Antibody substitutions against a helix-turn-helix protein

A methionine projects from one helix of the target, and in the starting model both antibody chains gather around it. The target is a DNA-binding helix-turn-helix protein from the Terrabacteria group, and the binder is an antibody Fv. All structures and outcomes here are computed predictions, not measurements, and real binding may differ.

Target sequence: MDDLDRYIAEQMKDPAFREEHERTRLEFALTELLITARMEQDLTQKELAEKSGVRQSNISRIEKGQAVPSLVTLDKIAKALGKEVQVSFV

Starting design: VH: EVQLVESGGGVVQPGGSLRLSCVASGFTYSGYRINWVRQAPGKGLEWVAFVIRVFNLKYYAESVRGRFTISRDDSKNTVFLQMDSLRPEDTAIYYCAKEVGFYGRGGFVTFIEHWGQGTLVTVSS VL: QSALTQPASVSGSPGQSITISCTGTTSDIEDADLGSWYQQHPGKAPKAIIFDVSFRPSGISNRFSGSKFGNTASLTISGLQAEDEADYYCAAINEFQITLFGGGTKVTVL

Folding the sequences together gives this model.
């Protein structure tokens, strides 16, 4: 938002803030990916929890950006969605 | 300075089609989603569809699923809403709306930051 | 049928404070992020005035404040002015990232 955007723009002048902001972009992208994959299958968070063995409360927190999933948790969710996790450096 | 300009509204008969366009400008960073929200005369706001830019994921309200198709042309910074099999209850002003997300203290927060002026669709004999 | 319930209308005199309530009425709201408010003047597009329960976008008067308790969000307009006469919609984001709007509240300044 304008006030928040202005605040973020001023903070981006700080290299430490810029690095943290870039890190949260990855978390935001991950959240978007997970929500998107679940929505493509028309699954509720409860249904995904049942399929993946991950607690619904944990799925909710991950999708809201309130928790970062472990690699094990991410793999369980991906498999429940019929996906595989691939990692690369670019 | 973000602007969203809708066009393509008009009068059509039931069963007809229209294609709405939303031209976006002034984005200094990417938005989270582009939404179509409609408002029937004298009524409230109703979400219709969105597209998530990064994944090209499209999602639709149940009332329009199978009849409406959202698409985009990133080279023209434009989002489209193809409306087929139109019904009288689709009569409304259609708004293009930019939804943004950001990392807050309690997690990710989203809301509709910018709205276009709207374009009127009238479906009647 | 709306998942969010608002009063149809609220009125007040200039200088008074008014509060508009918005209550979640379905299970969809239990998991939804209730906390956005949009103002719409006649013939105009909606405009965001509150997000994340209580934050104001740039350019929005501090006469507008938001709060939430349980499944009920509240928008308070203090120092009511003629320009505040408009329709006000609360909104929530559900688990499918869909924006759910309340039915709207018409504010009349007497």
């Amino acid at each position: 938002m304008d006030d928040l955007d202005r605040y973020i723009a001023e903070q981006m002048k700080d290299p430490a803030f810029r690095e943290e902001h870039e890190r949260t972009r990855l978390e935001f992208a991950l959240t978007e990916l997970l929500i998107t994959a679940r929505m493509e299958q028309d699954l509720t968070q409860k249904e995904l929890a049942e399929k993946s063995g991950v607690r619904q409360s944990n799925i909710s927190r991950i999708e809201k950006g309130q928790a970062v999933p472990s690699l094990v948790t991410l793999d369980k969710i991906a498999k429940a969605l019929g996906k595989e996790v691939q990692v690369s450096f670019v | 300075e973000v602007q969203l300009v809708e066009s393509g509204g008009g009068v059509v008969q039931p069963g007809g089609s229209l294609r709405l366009s939303c031209v976006a400008s002034g984005f200094t960073y990417s938005g989270y989603r582009i939404n179509w929200v409609r408002q029937a005369p004298g009524k409230g706001l109703e979400w219709v569809a969105f597209v998530i830019r990064v994944f090209n994921l499209k999602y639709y309200a149940e009332s329009v699923r199978g009849r409406f198709t959202i698409s985009r042309d990133d080279s023209k910074n434009t989002v489209f809403l193809q409306m087929d099999s139109l019904r009288p209850e689709d009569t409304a002003i259609y708004y293009c709306a930019k939804e943004v997300g950001f990392y807050g203290r309690g997690g990710f927060v989203t809301f509709i930051e910018h709205w276009g002026q709207g374009t009127l669709v009238t479906v009647s004999s | 049928q709306s998942a969010l319930t608002q009063p149809a209308s609220v009125s007040g005199s200039p200088g008074q404070s008014i509060t508009i309530s918005c209550t979640g009425t379905t299970s969809d709201i239990e998991d939804a992020d209730l906390g956005s408010w949009y103002q719409q003047h006649p013939g105009k597009a909606p405009k965001a005035i509150i997000f994340d329960v209580s934050f104001r976008p740039s350019g929005i008067s501090n006469r507008f404040s938001g709060s939430k308790f349980g499944n009920t969000a509240s928008l308070t307009i203090s120092g009511l002015q003629a320009e505040d006469e408009a329709d006000y919609y609360c909104a929530a984001i559900n688990e499918f990232q869909i924006t759910l709007f309340g039915g709207g509240t018409k504010v009349t300044v007497l």

The prefixes H: and L: mark the heavy and light chains, and unprefixed residues belong to the target. Numbering is sequential along each chain, which makes that methionine Met39. Each variant is built on and compared with the reference, the best design so far.

The H:L57F/H:F102Y/L:F96L variant shows greatly reduced predicted binding. In the starting design, H:Leu57 lies against Thr36, Met39 and Glu40, H:Phe102 against Leu4, and L:Phe96 against Met39, Leu43 and Thr44. The variant cannot be placed reliably on the target. Reshaping Met39's neighbours may spoil the fit, but no single substitution can be blamed.

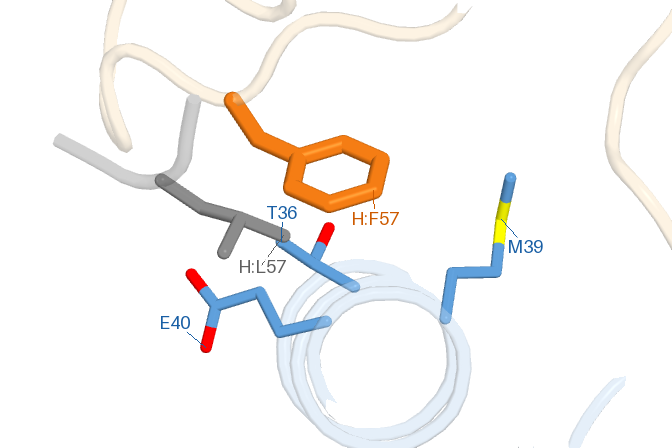
H:L57F beside Thr36, Met39 and Glu40, with the old side chain gray, the new one orange and target residues blue. Each close-up shows one of several predicted models, with close polar atoms joined by dashes; some don't hold up in repeat predictions, and the text doesn't count them.

Once H:I52Y/H:Y103F is in the sequence, affinity is expected to be higher. In CDR-H2, H:Tyr52 rests on Thr36, which the isoleucine only grazed. In CDR-H3, H:Phe103 keeps Thr24 and adds Glu27, Phe28 and Gly65, perhaps because the ring settles more easily without a hydroxyl to accommodate. H:Phe55 loses Leu33. Either substitution could carry the gain, and both enter the reference.

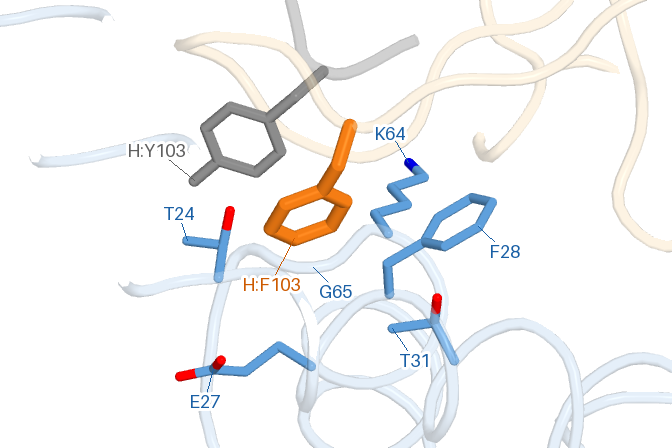
H:Y103F with Thr24, Glu27, Phe28 and Gly65.

The H:G107M/L:F55Y variant is about level with the reference in modelled binding. H:Met107 only skims Lys64, Gly65 and Gln66, so its long side chain achieves little more than glycine did. L:Tyr55 gives up the phenylalanine's packing on Tyr7, while H:Tyr32 picks up Glu32. The reference stands.

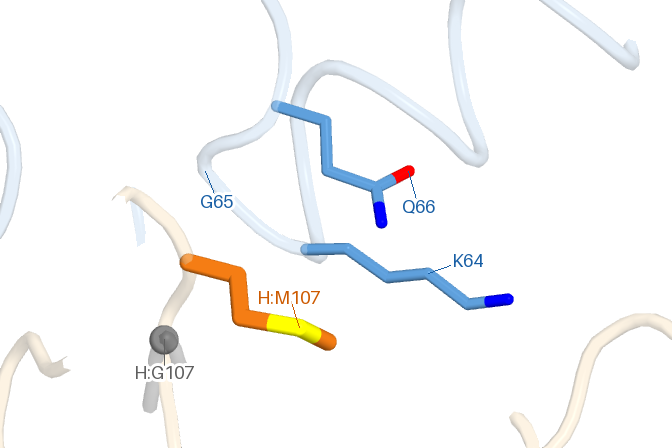
H:G107M near Lys64, Gly65 and Gln66.

The L:S58T/L:Q97E variant shows a large drop in predicted binding. L:Ser58 is peripheral, brushing Asp3 and Arg6, whereas L:Gln97 in CDR-L3 sits on Ile35 and Met39. A carboxylate would plausibly be costly to bury on that nonpolar patch, though there is no dependable model of the complex to check, and the threonine may contribute.

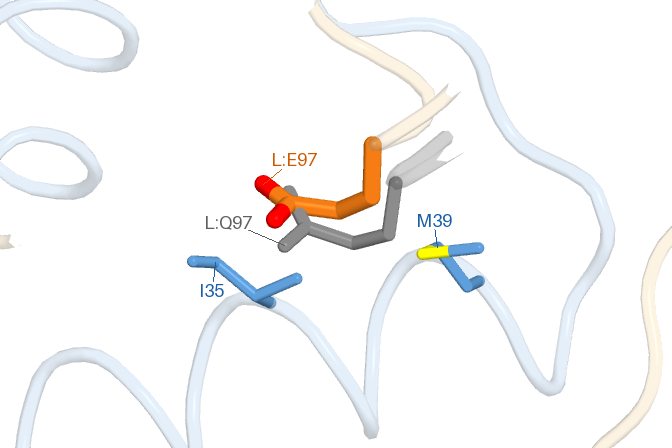
L:Q97E beside Ile35 and Met39.

With H:R105S/L:F96N in the sequence, expected affinity is far lower. The variant gives up H:Arg105, which forms a salt bridge with Asp14 and leans on Phe17, and the L:Phe96 ring, which covers Leu43 and Thr44. No convincing bound arrangement emerges, and either loss could matter.

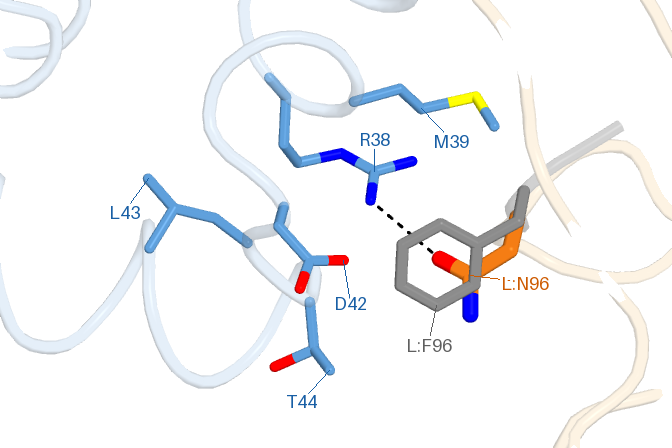
L:F96N with Arg38, Met39, Leu43 and Thr44.

The H:F55L/H:R105S variant is predicted to bind much like the reference, and is not kept. H:Leu55 covers Glu32 and Thr36 as the ring did, so an aliphatic side chain seems sufficient. H:Ser105 lets go of Asp14 and Phe17, and L:Phe55 slips off Tyr7, at little net cost. That points to L:F96N as the likelier problem in the previous variant, at least in this background.

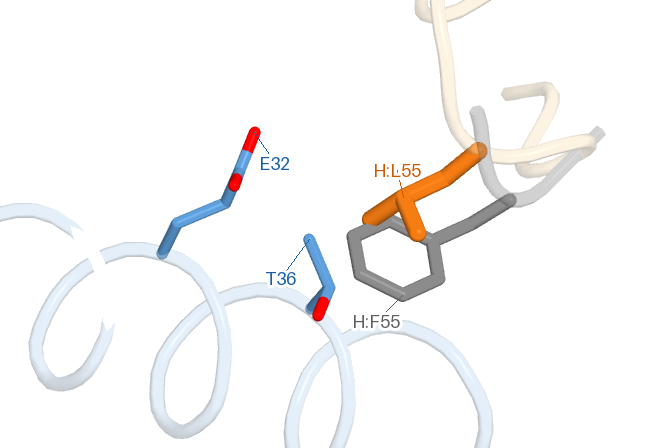
H:F55L beside Glu32 and Thr36.

The H:L57Q/H:G106S variant shows reduced computed binding. Glutamine puts a polar amide where leucine lay across Thr36, Met39 and Glu40, and serine adds a side chain to a loop glycine near Lys64 and Gln66. Poorer hydrophobic fit or altered loop geometry could be responsible, but the variant's placement is too uncertain to tell.

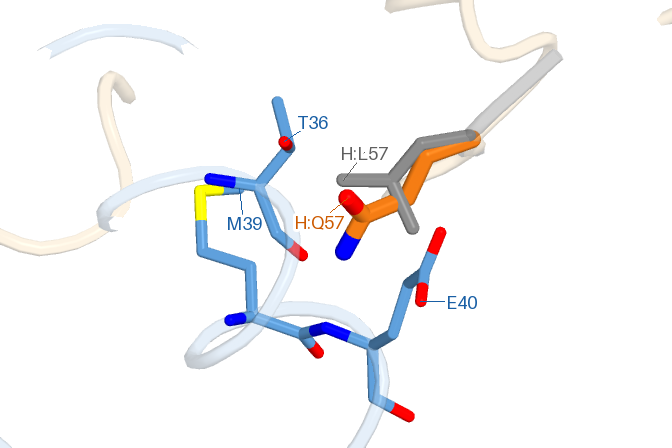
H:L57Q with Thr36, Met39 and Glu40.

Once H:F102Y/L:F55Y is in place, predicted affinity is essentially unchanged, and the reference stays. H:Tyr102 holds Leu4 and Tyr7 just as phenylalanine did, L:Tyr55 loosens on Tyr7, and H:Tyr32 again reaches Glu32. The hydroxyl on H:Tyr102 appears tolerated, which shifts suspicion in the first variant toward the substitutions around Met39.

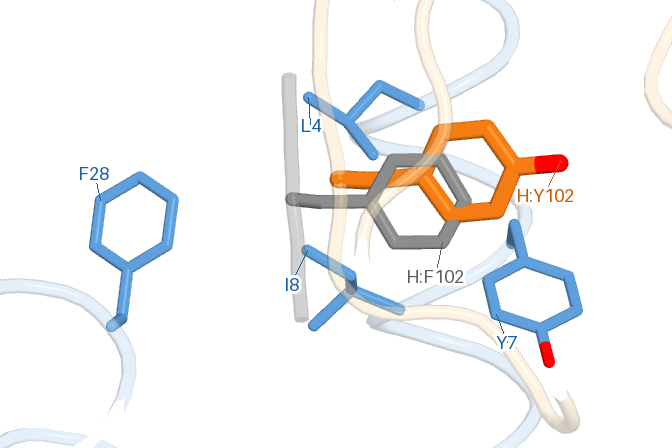
H:F102Y among Leu4, Tyr7, Ile8 and Phe28.

The H:R105S/L:D31N variant is much the same as the reference in modelled binding, and is set aside. In CDR-L1, L:Asp31 hydrogen-bonds to Ser60 and, through its backbone, to Lys64, while asparagine merely brushes Gln45, Gln56 and Lys64. H:Ser105 again abandons Asp14 and Phe17. These polar contacts seem to be worth little, perhaps because water replaces them readily.

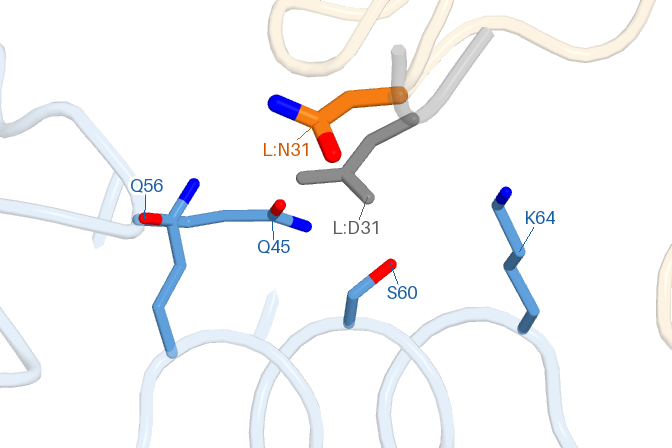
L:D31N near Gln45, Gln56, Ser60 and Lys64.

The H:G101R/L:D31Y variant shows improved predicted binding and becomes the reference. Where glycine hardly reached Leu4 and Phe28, H:Arg101 lies along Phe28, forms a salt bridge with Glu32, and hydrogen-bonds to Thr31 and the Glu63 backbone. L:Tyr31 keeps the backbone bond to Lys64 and spreads its ring over Gln56, Ser57 and Ser60. Both apparently fill unused space, so neither takes sole credit. Around them, H:Tyr52 moves from Thr36 to hydrogen-bond with Glu32 and H:Phe55 regains Leu33, while H:Phe103 leaves Phe28 and L:Phe55 leaves Tyr7.

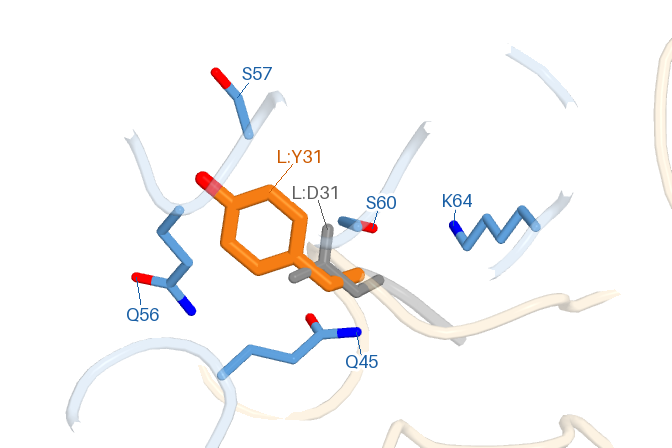
L:D31Y with Gln56, Ser57, Ser60 and Lys64.

With H:R101K/L:S58I/L:F96D in the sequence, affinity is expected to be lower. H:Lys101 retains Phe28 and the Glu32 salt bridge but not the bonds to Thr31 and Glu63, presumably because an amine cannot span partners as a guanidinium does. L:Ile58 loses the serine's contact with Asp3. L:Asp96 keeps Met39 but trades Leu43 and Thr44 for a salt bridge with Arg38. Contacts also lapse between H:Lys98 and Asp2, H:Val100 and Leu4, and L:Gln97 and Met39, so the cost may be spread widely.

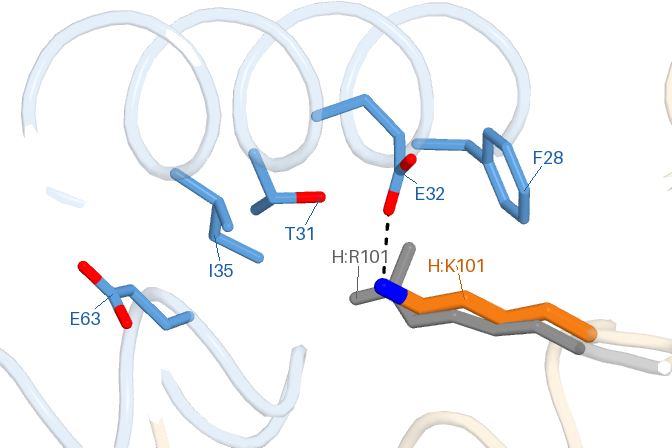
H:R101K among Phe28, Thr31, Glu32 and Glu63.

The L:I93V variant is a stronger predicted binder than the reference and replaces it. Neither side chain at this CDR-L3 position makes lasting contact with the target, so direct contacts do not explain the gain. The smaller residue may let neighbouring loops resettle: H:Arg105 pairs with Asp14, the H:Gly106 backbone bonds to Gln66 and L:Phe55 returns to Tyr7, although L:Tyr31 loses Ser57.

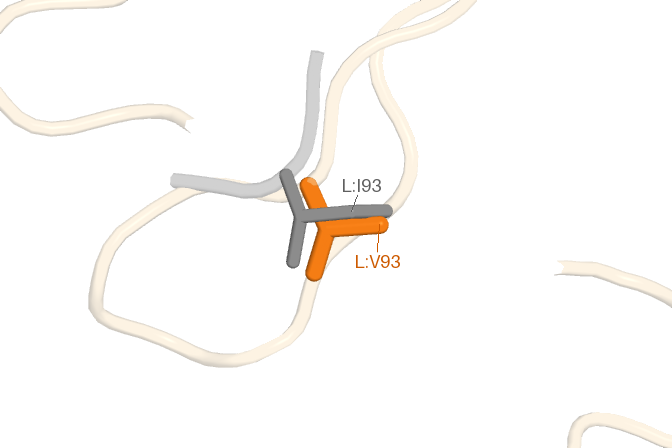
L:I93V, with no target residue near enough to draw.

The H:L57F/H:F103L variant shows reduced modelled binding. H:Phe57 keeps Thr36 and Met39 and adds Glu40, though a wider footprint need not mean a better fit. H:Leu103 holds Thr24 but no longer reaches Gly65. Nearby, H:Val100 loses Leu4, and the hydrogen bonds from H:Arg101 to Thr31 and H:Arg105 to Gln11 disappear. The H:Phe103 ring may help seat CDR-H3, but the extra bulk of H:Phe57 is equally suspect.

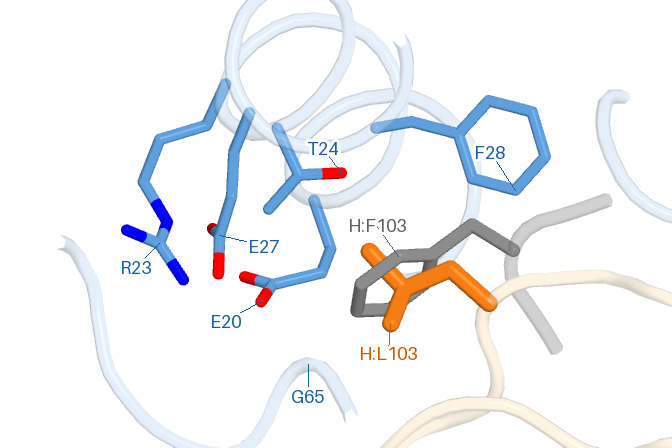
H:F103L with Glu20, Thr24, Phe28 and Gly65.

Once H:G107D/L:D52E is introduced, predicted affinity is lower. H:Asp107 presses on Gln66, which glycine only skimmed, but the H:Gly106 bond to Gln66 and the H:Arg105 salt bridge both go. The longer L:Glu52 loses the aspartate's hydrogen bond to Tyr7. Either the new charge in CDR-H3 or the altered reach in CDR-L2 could account for the decline.

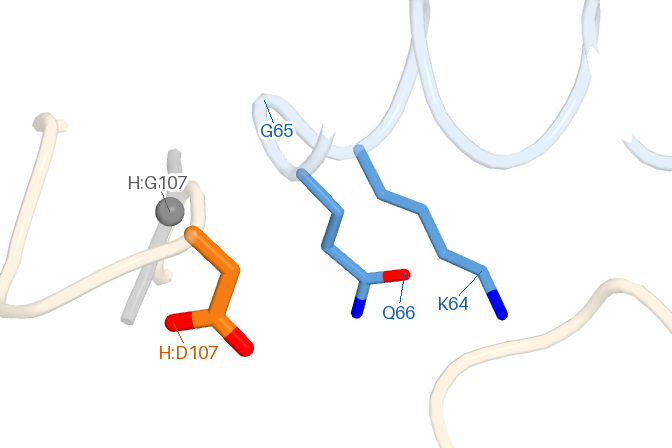
H:G107D near Lys64, Gly65 and Gln66.

The H:G107A/L:F96N/L:Q97L variant is predicted to be a stronger binder and becomes the reference. H:Ala107 sets a methyl group against Gln66. L:Asn96 leaves Leu43 and Thr44 but keeps Met39 and hydrogen-bonds to Arg38. L:Leu97 drops Met39 and gives Ile35 a fully nonpolar partner. The H:Arg105 links to Gln11 and Asp14 and the H:Gly106 bond are lost, so they look dispensable. Since L:F96N earlier accompanied a large loss, it either suits its new surroundings or is outweighed by its companions.

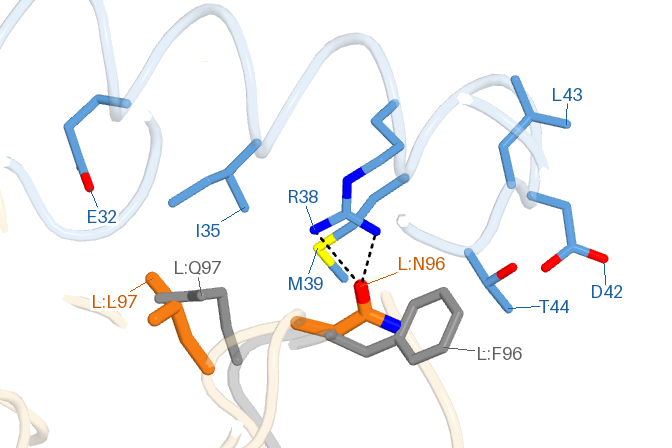
L:F96N/L:Q97L with Ile35, Arg38, Met39, Leu43 and Thr44.

This design is the best overall, carrying H:I52Y/H:G101R/H:Y103F/H:G107A and L:D31Y/L:I93V/L:F96N/L:Q97L. Its predicted binding is far better than that of the starting design, with moderate confidence in the modelled interface.

Final design: VH: EVQLVESGGGVVQPGGSLRLSCVASGFTYSGYRINWVRQAPGKGLEWVAFVYRVFNLKYYAESVRGRFTISRDDSKNTVFLQMDSLRPEDTAIYYCAKEVRFFGRGAFVTFIEHWGQGTLVTVSS VL: QSALTQPASVSGSPGQSITISCTGTTSDIEYADLGSWYQQHPGKAPKAIIFDVSFRPSGISNRFSGSKFGNTASLTISGLQAEDEADYYCAAVNENLITLFGGGTKVTVL

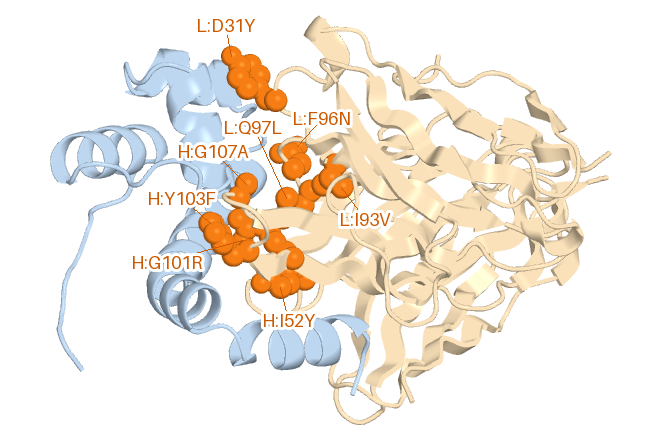
The whole final complex, with the target pale blue, the binder pale orange and side chains that differ from the start as orange spheres.

For this target, the predictions favor nonpolar cover over Ile35, Thr36 and Met39, supplied by H:Phe50, H:Phe55, H:Leu57, H:Tyr59 and L:Leu97, with the polar L:Glu95 and L:Asn96 meeting Arg38 alongside. They favor the reach and hydrogen bonding of H:Arg101 among Phe28, Thr31, Glu32 and Glu63. Aromatic rings take the surrounding surfaces: H:Tyr52 on Glu32, H:Phe102 on Leu4 and Tyr7, H:Phe103 on Thr24, H:Phe108 on Phe28 and Lys64, and L:Tyr31 around Ser60. A small, neutral H:Ala107 suits Gln66, and L:Val93, the only substitution tested alone, helps without a steady contact of its own.

The cautions are less certain, because each comes from combined substitutions. The predictions lean against replacing H:Leu57 with something bulkier or polar, shortening H:Arg101 or H:Phe103, and putting acidic side chains in place of L:Asn96, L:Leu97 or H:Ala107. They also give little reason to protect the H:Arg105 salt bridge at the expense of close packing.